User: Which surface of a bacterial RNA 2',3'-cyclic phosphodiesterase does this 65-residue minibinder cover?

Target: MRVFLAIELPLRVKRQLDAQISTLKKEYAVFNWVAKENFHITLIFFGEIRRGPELDKIKQKVEEASYDVNVFRLYSFGADLFLNSKIVLHINFKREKTLEELVSKIKNNLQIEDQKKFVPHLTIARYRVPSKQQYFHLKKKLQKLSIDIDLSVTKIHLFQSILEEQKPIYKKLASFPLLKQIRS

Starting binder: NEPMTPEEAIIFIAAEEGTPEASQAFDDLLERNPDMSDEQFQRFLDGLEYYIEGGDKDKIESFIQ

A model of the two together, with the target as the first chain:
Amino acid sequence: MRVFLAIELPLRVKRQLDAQISTLKKEYAVFNWVAKENFHITLIFFGEIRRGPELDKIKQKVEEASYDVNVFRLYSFGADLFLNSKIVLHINFKREKTLEELVSKIKNNLQIEDQKKFVPHLTIARYRVPSKQQYFHLKKKLQKLSIDIDLSVTKIHLFQSILEEQKPIYKKLASFPLLKQIRS
Amino acid sequence: NEPMTPEEAIIFIAAEEGTPEASQAFDDLLERNPDMSDEQFQRFLDGLEYYIEGGDKDKIESFIQ
């Protein structure tokens, strides 16, 4: 099964983001837009994982890294493009030290040696742009896009990705609550 | 102090996926190659996709000729 660790957005924040990109979605209707129900921030992509001991080890090591981590907030920081197998339109977030440390701890606990820089992002669309001109035009539009969302991260989730060829369905395999602070 | 070749850019972008440095490297490549046709642009994306999906780095050049 294909497995990844992610932050799920609260429903209200999913709706806010979808509304803020609605004009862009209409202008670029041909893009493979991510459904608002599927908005998430990937922390670690595990790839193909077998049910049983391998999955149980991942759950255990994530819990061990996260049980004492305080709740934190994430704030959007514009939109941009990057390359994967396609052009990926995404929302950036301001750096957050607690999140960076959490991801580093999880990778260390799982003995993941690829320590490439973790940069939180939220994918809103994928598309194979046909030309340089369209690429730079889209990039300029994204730089002018007003994105203003923020969220409290109170838990992280382990997801299974199912049926990604037609439409992805994300099934929660486990949830890992963070340590809530008592406000005085 | 040489600019990255297209092959070097593909390897760097894949290694730095999702970072501002990777995005800048791609933009710089496109700006350094003003004569790049739409077909060459698509071949670069084919080479990048091939390599990201586990392709052999020695074969990247065959995509981006």
């Amino acid at each position: 099964m294909r497995v990844f660790l992610a932050i799920e957005l609260p429903l209200r924040v999913k709706r806010q983001l979808d509304a803020q990109i609605s004009t862009l979605k209409k202008e670029y209707a041909v893009f493979n837009w991510v459904a608002k129900e599927n908005f998430h921030i990937t922390l670690i992509f595990f790839g193909e994982i077998r049910r049983g001991p391998e999955l149980d080890k991942i759950k255990q090591k994530v819990e061990e890294a996260s049980y004492d981590v305080n709740v934190f907030r994430l704030y959007s920081f514009g939109a941009d493009l990057f390359l994967n197998s396609k052009i990926v339109l995404h929302i950036n977030f301001k750096r957050e030290k607690t999140l960076e440390e959490l991801v580093s701890k999880i990778k260390n606990n799982l003995q993941i040696e690829d320590q490439k820089k973790f940069v939180p992002h939220l994918t809103i669309a994928r598309y194979r742009v046909p030309s340089k001109q369209q690429y730079f035009h889209l990039k300029k539009k994204l730089q002018k896009l007003s994105i203003d969302i923020d969220l409290s991260v109170t838990k992280i989730h382990l997801f299974q990705s199912i049926l990604e060829e037609q439409k992805p369905i994300y099934k929660k395999l486990a949830s890992f609550p963070l340590l809530k602070q008592i406000r005085s | 102090n040489e600019p990255m070749t297209p092959e070097e850019a593909i390897i760097f972008i894949a290694a730095e996926e999702g970072t501002p440095e990777a995005s800048q490297a791609f933009d710089d490549l496109l700006e350094r190659n003003p004569d790049m046709s739409d077909e060459q642009f698509q071949r670069f994306l084919d080479g990048l996709e091939y390599y990201i999906e586990g392709g052999d780095k020695d074969k990247i050049e065959s995509f981006i000729q």

Expert: It covers the target's strand and loop around L83 and N84, the loop from R128 to S131, and the helix carrying K132, Y135 and K139. All structures and outcomes here come from computational prediction, not experiment.

User: Take each replacement in the binder against the parent sequence, the best so far. Would L to F at position 45 hurt its grip?

Expert: No, it is predicted to improve it. On the binder's third helix, leucine rests against the target's R128, while phenylalanine also reaches L83 and I87. The ring probably fills this hydrophobic patch better, although binder L48 loses contact with L83. F45 is carried forward.

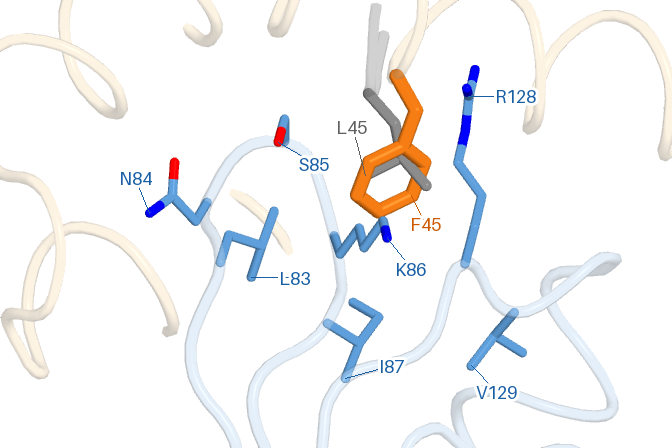
L to F at position 45 near target L83, I87 and R128, with the old side chain gray, the new orange and target residues blue. Here and below, any dashes link polar atoms that lie close in one sampled model; the description keeps to bonds found in a majority of the models.

User: Your verdict on F to Q at position 41: tighter, looser or the same?

Expert: Far looser, by prediction. This third-helix phenylalanine lies against the target's P130, S131, K132 and Y135. Glutamine yields no reliable model of the complex, which suggests the site needs a nonpolar side chain. F41 stays.

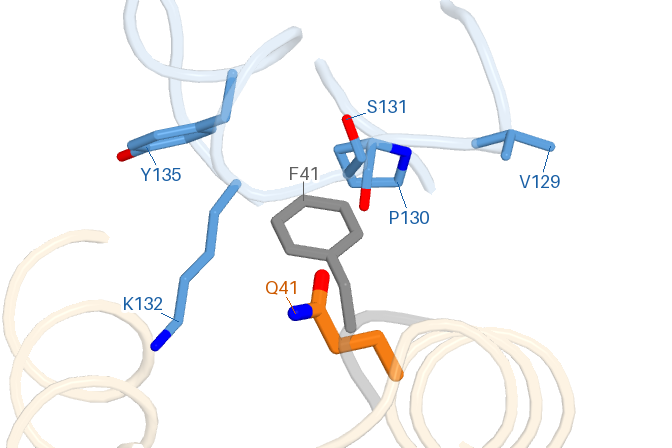
F to Q at position 41, with target P130, S131, K132 and Y135.

User: Is binding lower or higher after G to W at position 18?

Expert: Neither; predicted binding is essentially unchanged. The loop glycine only grazes the target's F82 and L83. Tryptophan meets F82, V88 and H121, but binder E17 loses its hydrogen bond to N84, perhaps offsetting the gain. G18 stays.

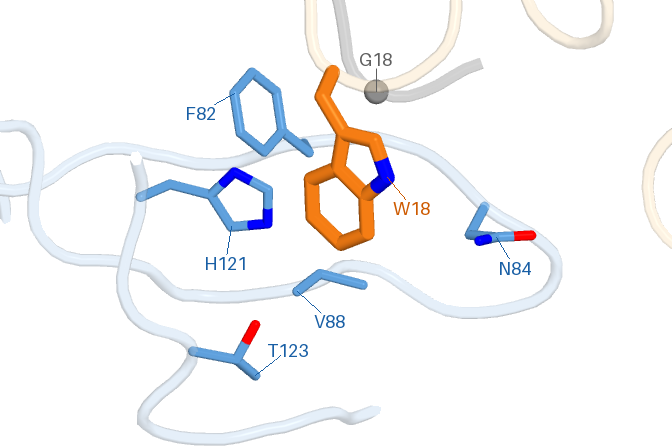
G to W at position 18, with target F82, V88 and H121.

User: Say we put in A to S at position 15. Gain, loss or no real change?

Expert: A predicted loss. The backbone of this first-helix alanine hydrogen-bonds to target K116, which serine scarcely reaches, and binder F45 loses contact with R128. Serine favors helices less and may unsettle the local backbone. We keep alanine.

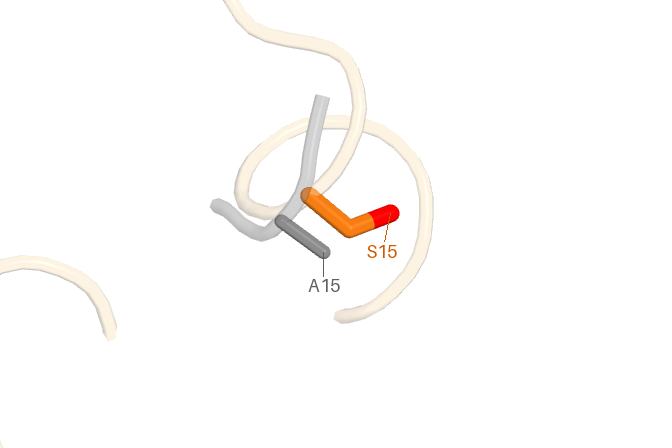
A to S at position 15, with no target residue near enough to draw.

User: What happens with Q to F at position 42?

Expert: Predicted binding deteriorates sharply. From the third helix, glutamine hydrogen-bonds to the target's R128 and the backbone of V129 and P130. Phenylalanine merely leans on R128, which loses contact with binder F45. The ring may be too bulky here, and Q42 stays.

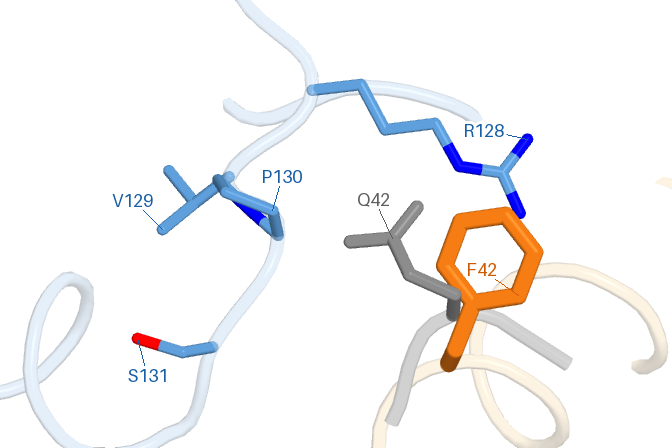
Q to F at position 42, with target R128 through S131.

User: Would N to H at position 33 weaken the grip?

Expert: No, the prediction improves. Both residues hydrogen-bond to target K132 through the backbone of this binder loop, so the contacts do not explain the gain. H33 joins the parent sequence.

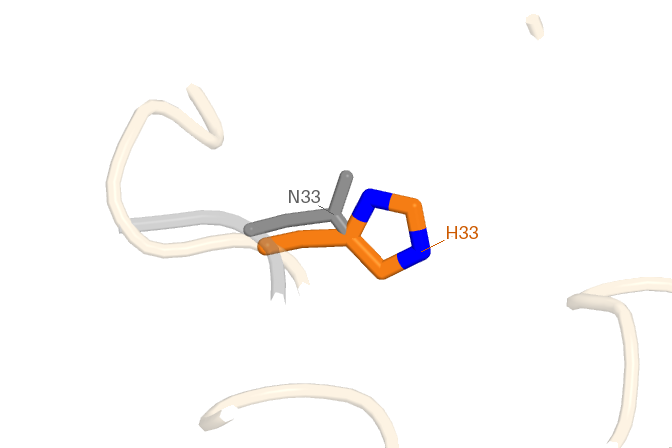
N to H at position 33, with no target residue near enough to draw.

User: Tighter, looser or the same with E to V at position 16?

Expert: Looser, as modelled. The loop glutamate has no consistent target contact, and valine just brushes target K116. Binder E17, G18 and D27 actually gain contacts, so the cause is unclear; branched valine may constrain the loop awkwardly. E16 stays.

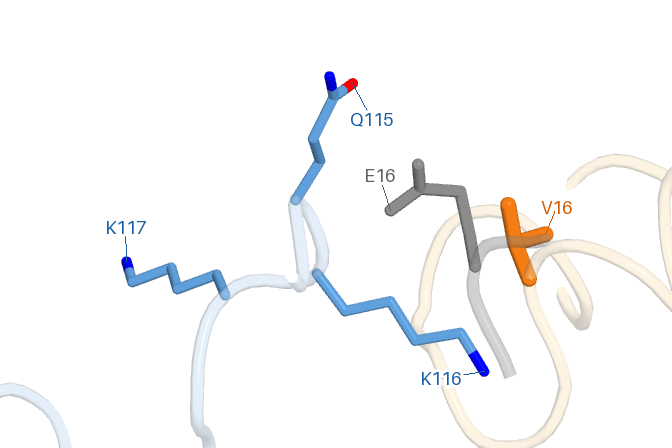
E to V at position 16, with target Q115, K116 and K117.

User: Is binding lower or higher after F to Y at position 45?

Expert: About level, in the prediction. Tyrosine keeps the ring's contacts, adds the target's S85, K86 and V129, and hydrogen-bonds to the V129 backbone. Binder Q42 meanwhile loses its bonds to R128 and V129, so the changes may cancel. F45 stays.

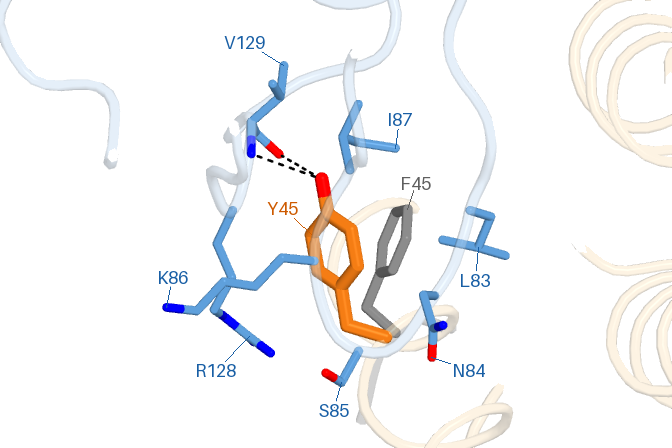
F to Y at position 45, with target L83 through I87, R128 and V129.

User: Suppose we make G to E at position 18. Gain or loss, if either?

Expert: A predicted gain. Where glycine makes only glancing contact, glutamate lies against target F82, forms a backbone-to-backbone hydrogen bond with L83, and hydrogen-bonds to N84 and H121. Binder E17 trades its hydrogen bond with N84 for packing and gains a backbone bond to K116, while binder P20 reaches F82. Since tryptophan brings no benefit, polar pairing seems more useful than bulk. E18 is carried forward.

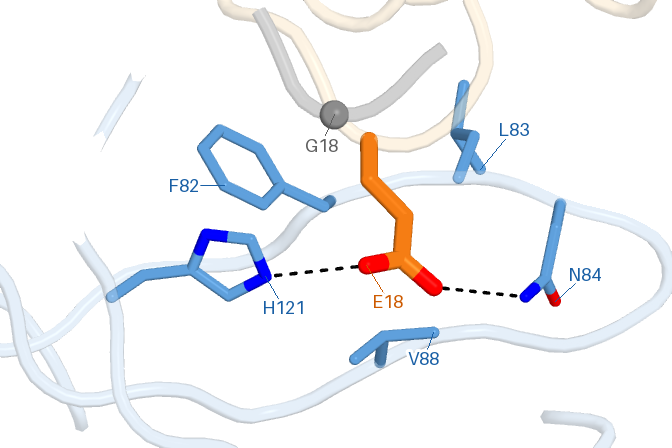
G to E at position 18, with target F82, L83, N84, V88 and H121.

User: What happens with F to L at position 41?

Expert: Binding is expected to stay level. Leucine keeps the target's S131 and K132 but lets go of P130 and Y135, while binder D27 gains packing against Y135. Given the glutamine result, hydrophobicity seems to matter more than the ring. F41 stays.

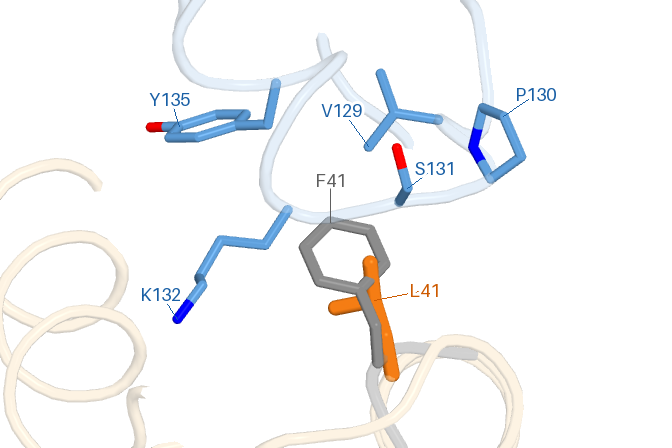
F to L at position 41, with target V129 through K132 and Y135.

User: Would Q to N at position 42 hurt?

Expert: No, predicted binding holds steady. The shorter amide keeps a backbone hydrogen bond to target R128 and a bond to the P130 backbone, so glutamine's fuller network appears dispensable. The parent sequence is unchanged.

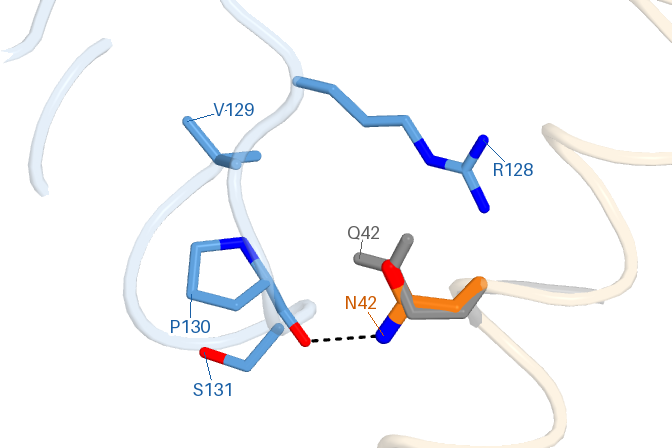
Q to N at position 42, with target R128 through S131.

User: Your verdict on F to Q at position 45?

Expert: Much looser, by prediction. Glutamine touches target R128 and hydrogen-bonds to the V129 backbone but abandons L83 and I87. Binder E18 also loses its bond to L83. A polar contact apparently cannot replace covering that hydrophobic patch, and F45 stays.

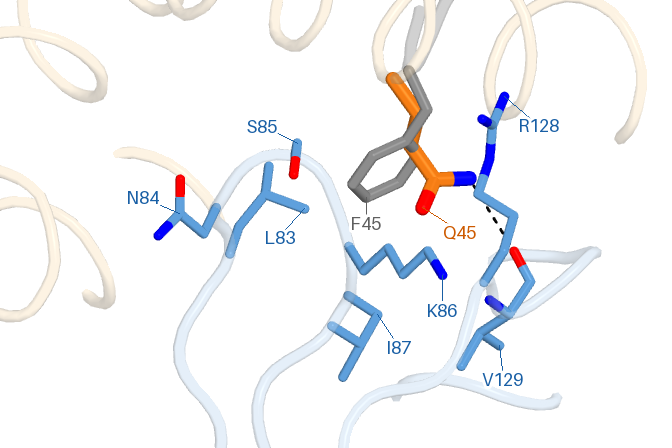
F to Q at position 45, with target L83 through I87, R128 and V129.

User: With E18 now in the parent sequence, is binding lower or higher after F to Y at position 45?

Expert: Lower, in this prediction. Tyrosine retains the target's L83 and I87, adds S85 and K86, and hydrogen-bonds to the I87 backbone, but loses R128. Accommodating the hydroxyl may shift the ring, at a cost that depends on the surrounding sequence. We keep phenylalanine.

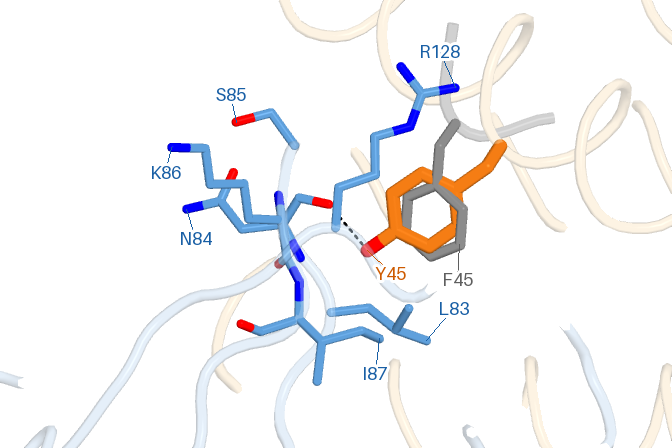
F to Y at position 45, with target L83 through I87 and R128.

User: Say we introduce E to V at position 17. Gain, loss or no real change?

Expert: A computed gain. Both loop residues rest against target N84 and make a backbone hydrogen bond to K116, and binder L48 loses contact with N84. The contacts offer no explanation, though removing a negative charge beside binder E16 and E18 might help. V17 joins the parent sequence.

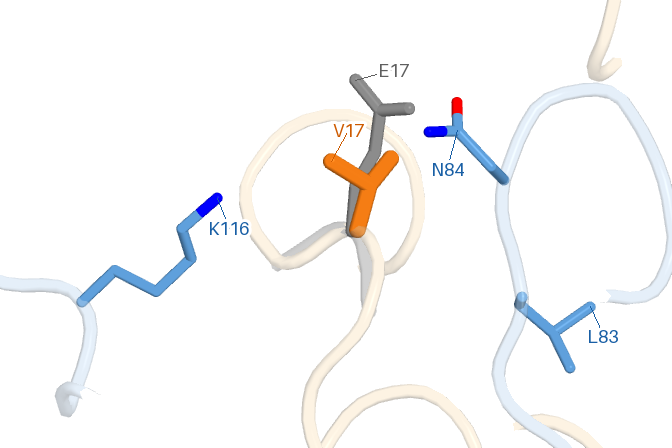
E to V at position 17, with target L83, N84 and K116.

User: What happens with Q to L at position 42?

Expert: Predicted binding stays level. Leucine keeps the backbone bond to target R128 and the packing against P130, without any side-chain hydrogen bonds. With asparagine tolerated and phenylalanine costly, size seems to matter more than polarity. Q42 stays.

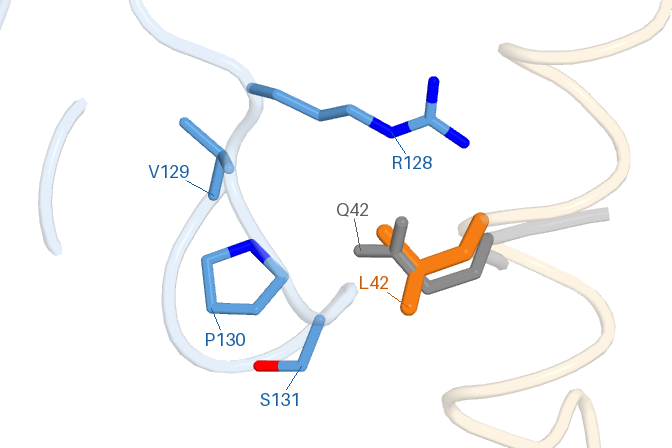
Q to L at position 42, with target R128 through S131.

User: Would A to V at position 25 hurt the grip?

Expert: Yes, the prediction is far worse, with no dependable bound arrangement. This second-helix alanine makes no lasting target contact, so valine may instead disturb the binder's own fold. A25 stays.

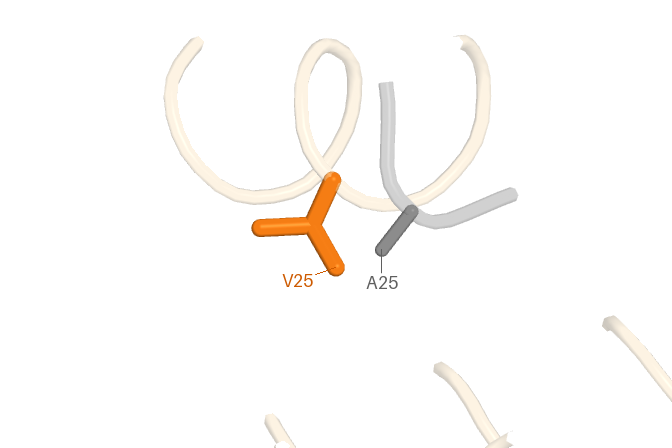
A to V at position 25, with no target residue near enough to draw.

User: Tighter, looser or the same with E to M at position 16?

Expert: The same, as modelled. Glutamate now skims target K116, and methionine settles against it without benefit. Unlike valine, both are long and flexible, which may suit this loop. E16 stays.

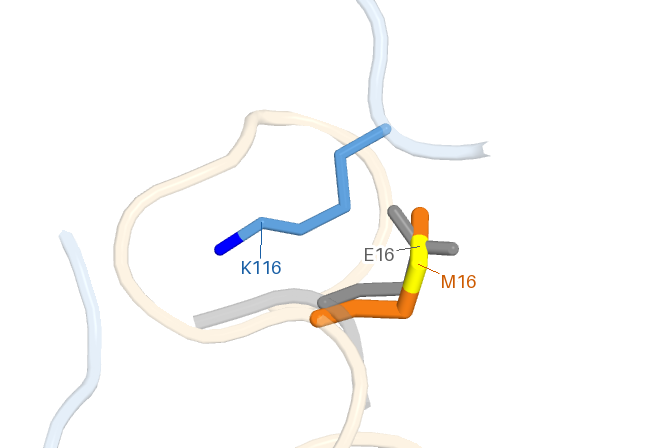
E to M at position 16, with target K116.

User: Which design is best overall?

Expert: The one carrying V17, E18, H33 and F45. Its predicted binding is far better than the starting binder's, and its interface is modelled with confidence.

Final binder: NEPMTPEEAIIFIAAEVETPEASQAFDDLLERHPDMSDEQFQRFFDGLEYYIEGGDKDKIESFIQ

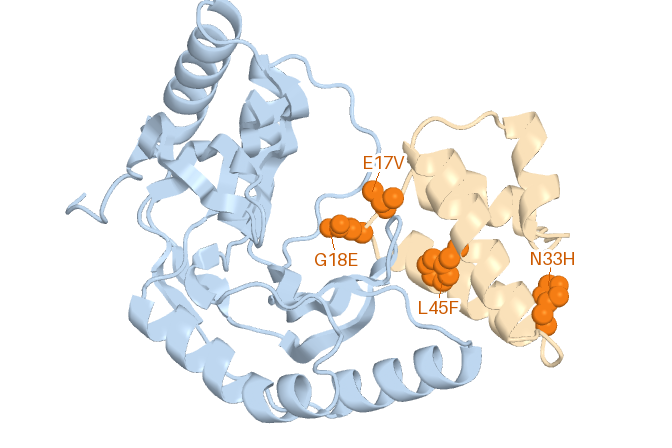
The final complex, with the target pale blue, the binder pale orange and the changed side chains as orange spheres.

User: So what does this target want from a binder?

Expert: The predictions favor phenylalanine at binder position 45, spanning the target's L83, I87 and R128, and phenylalanine or leucine at 41, against S131 and K132. They favor glutamate at 18, bonding to N84 and H121, and a medium-sized side chain at 42. Valine at 17 and histidine at 33 also help, for less clear reasons.

Other modelled contacts persist but go untested: binder I13, F26 and L30 cover the target's L83, Y135 and F136, while binder D27 pairs with K139, and D46 and E49 with R128.

The predictions argue against glutamine at 41 or 45, phenylalanine at 42, valine at 16 or 25, and serine at 15. Tyrosine at 45 is neutral at best, despite its extra contacts.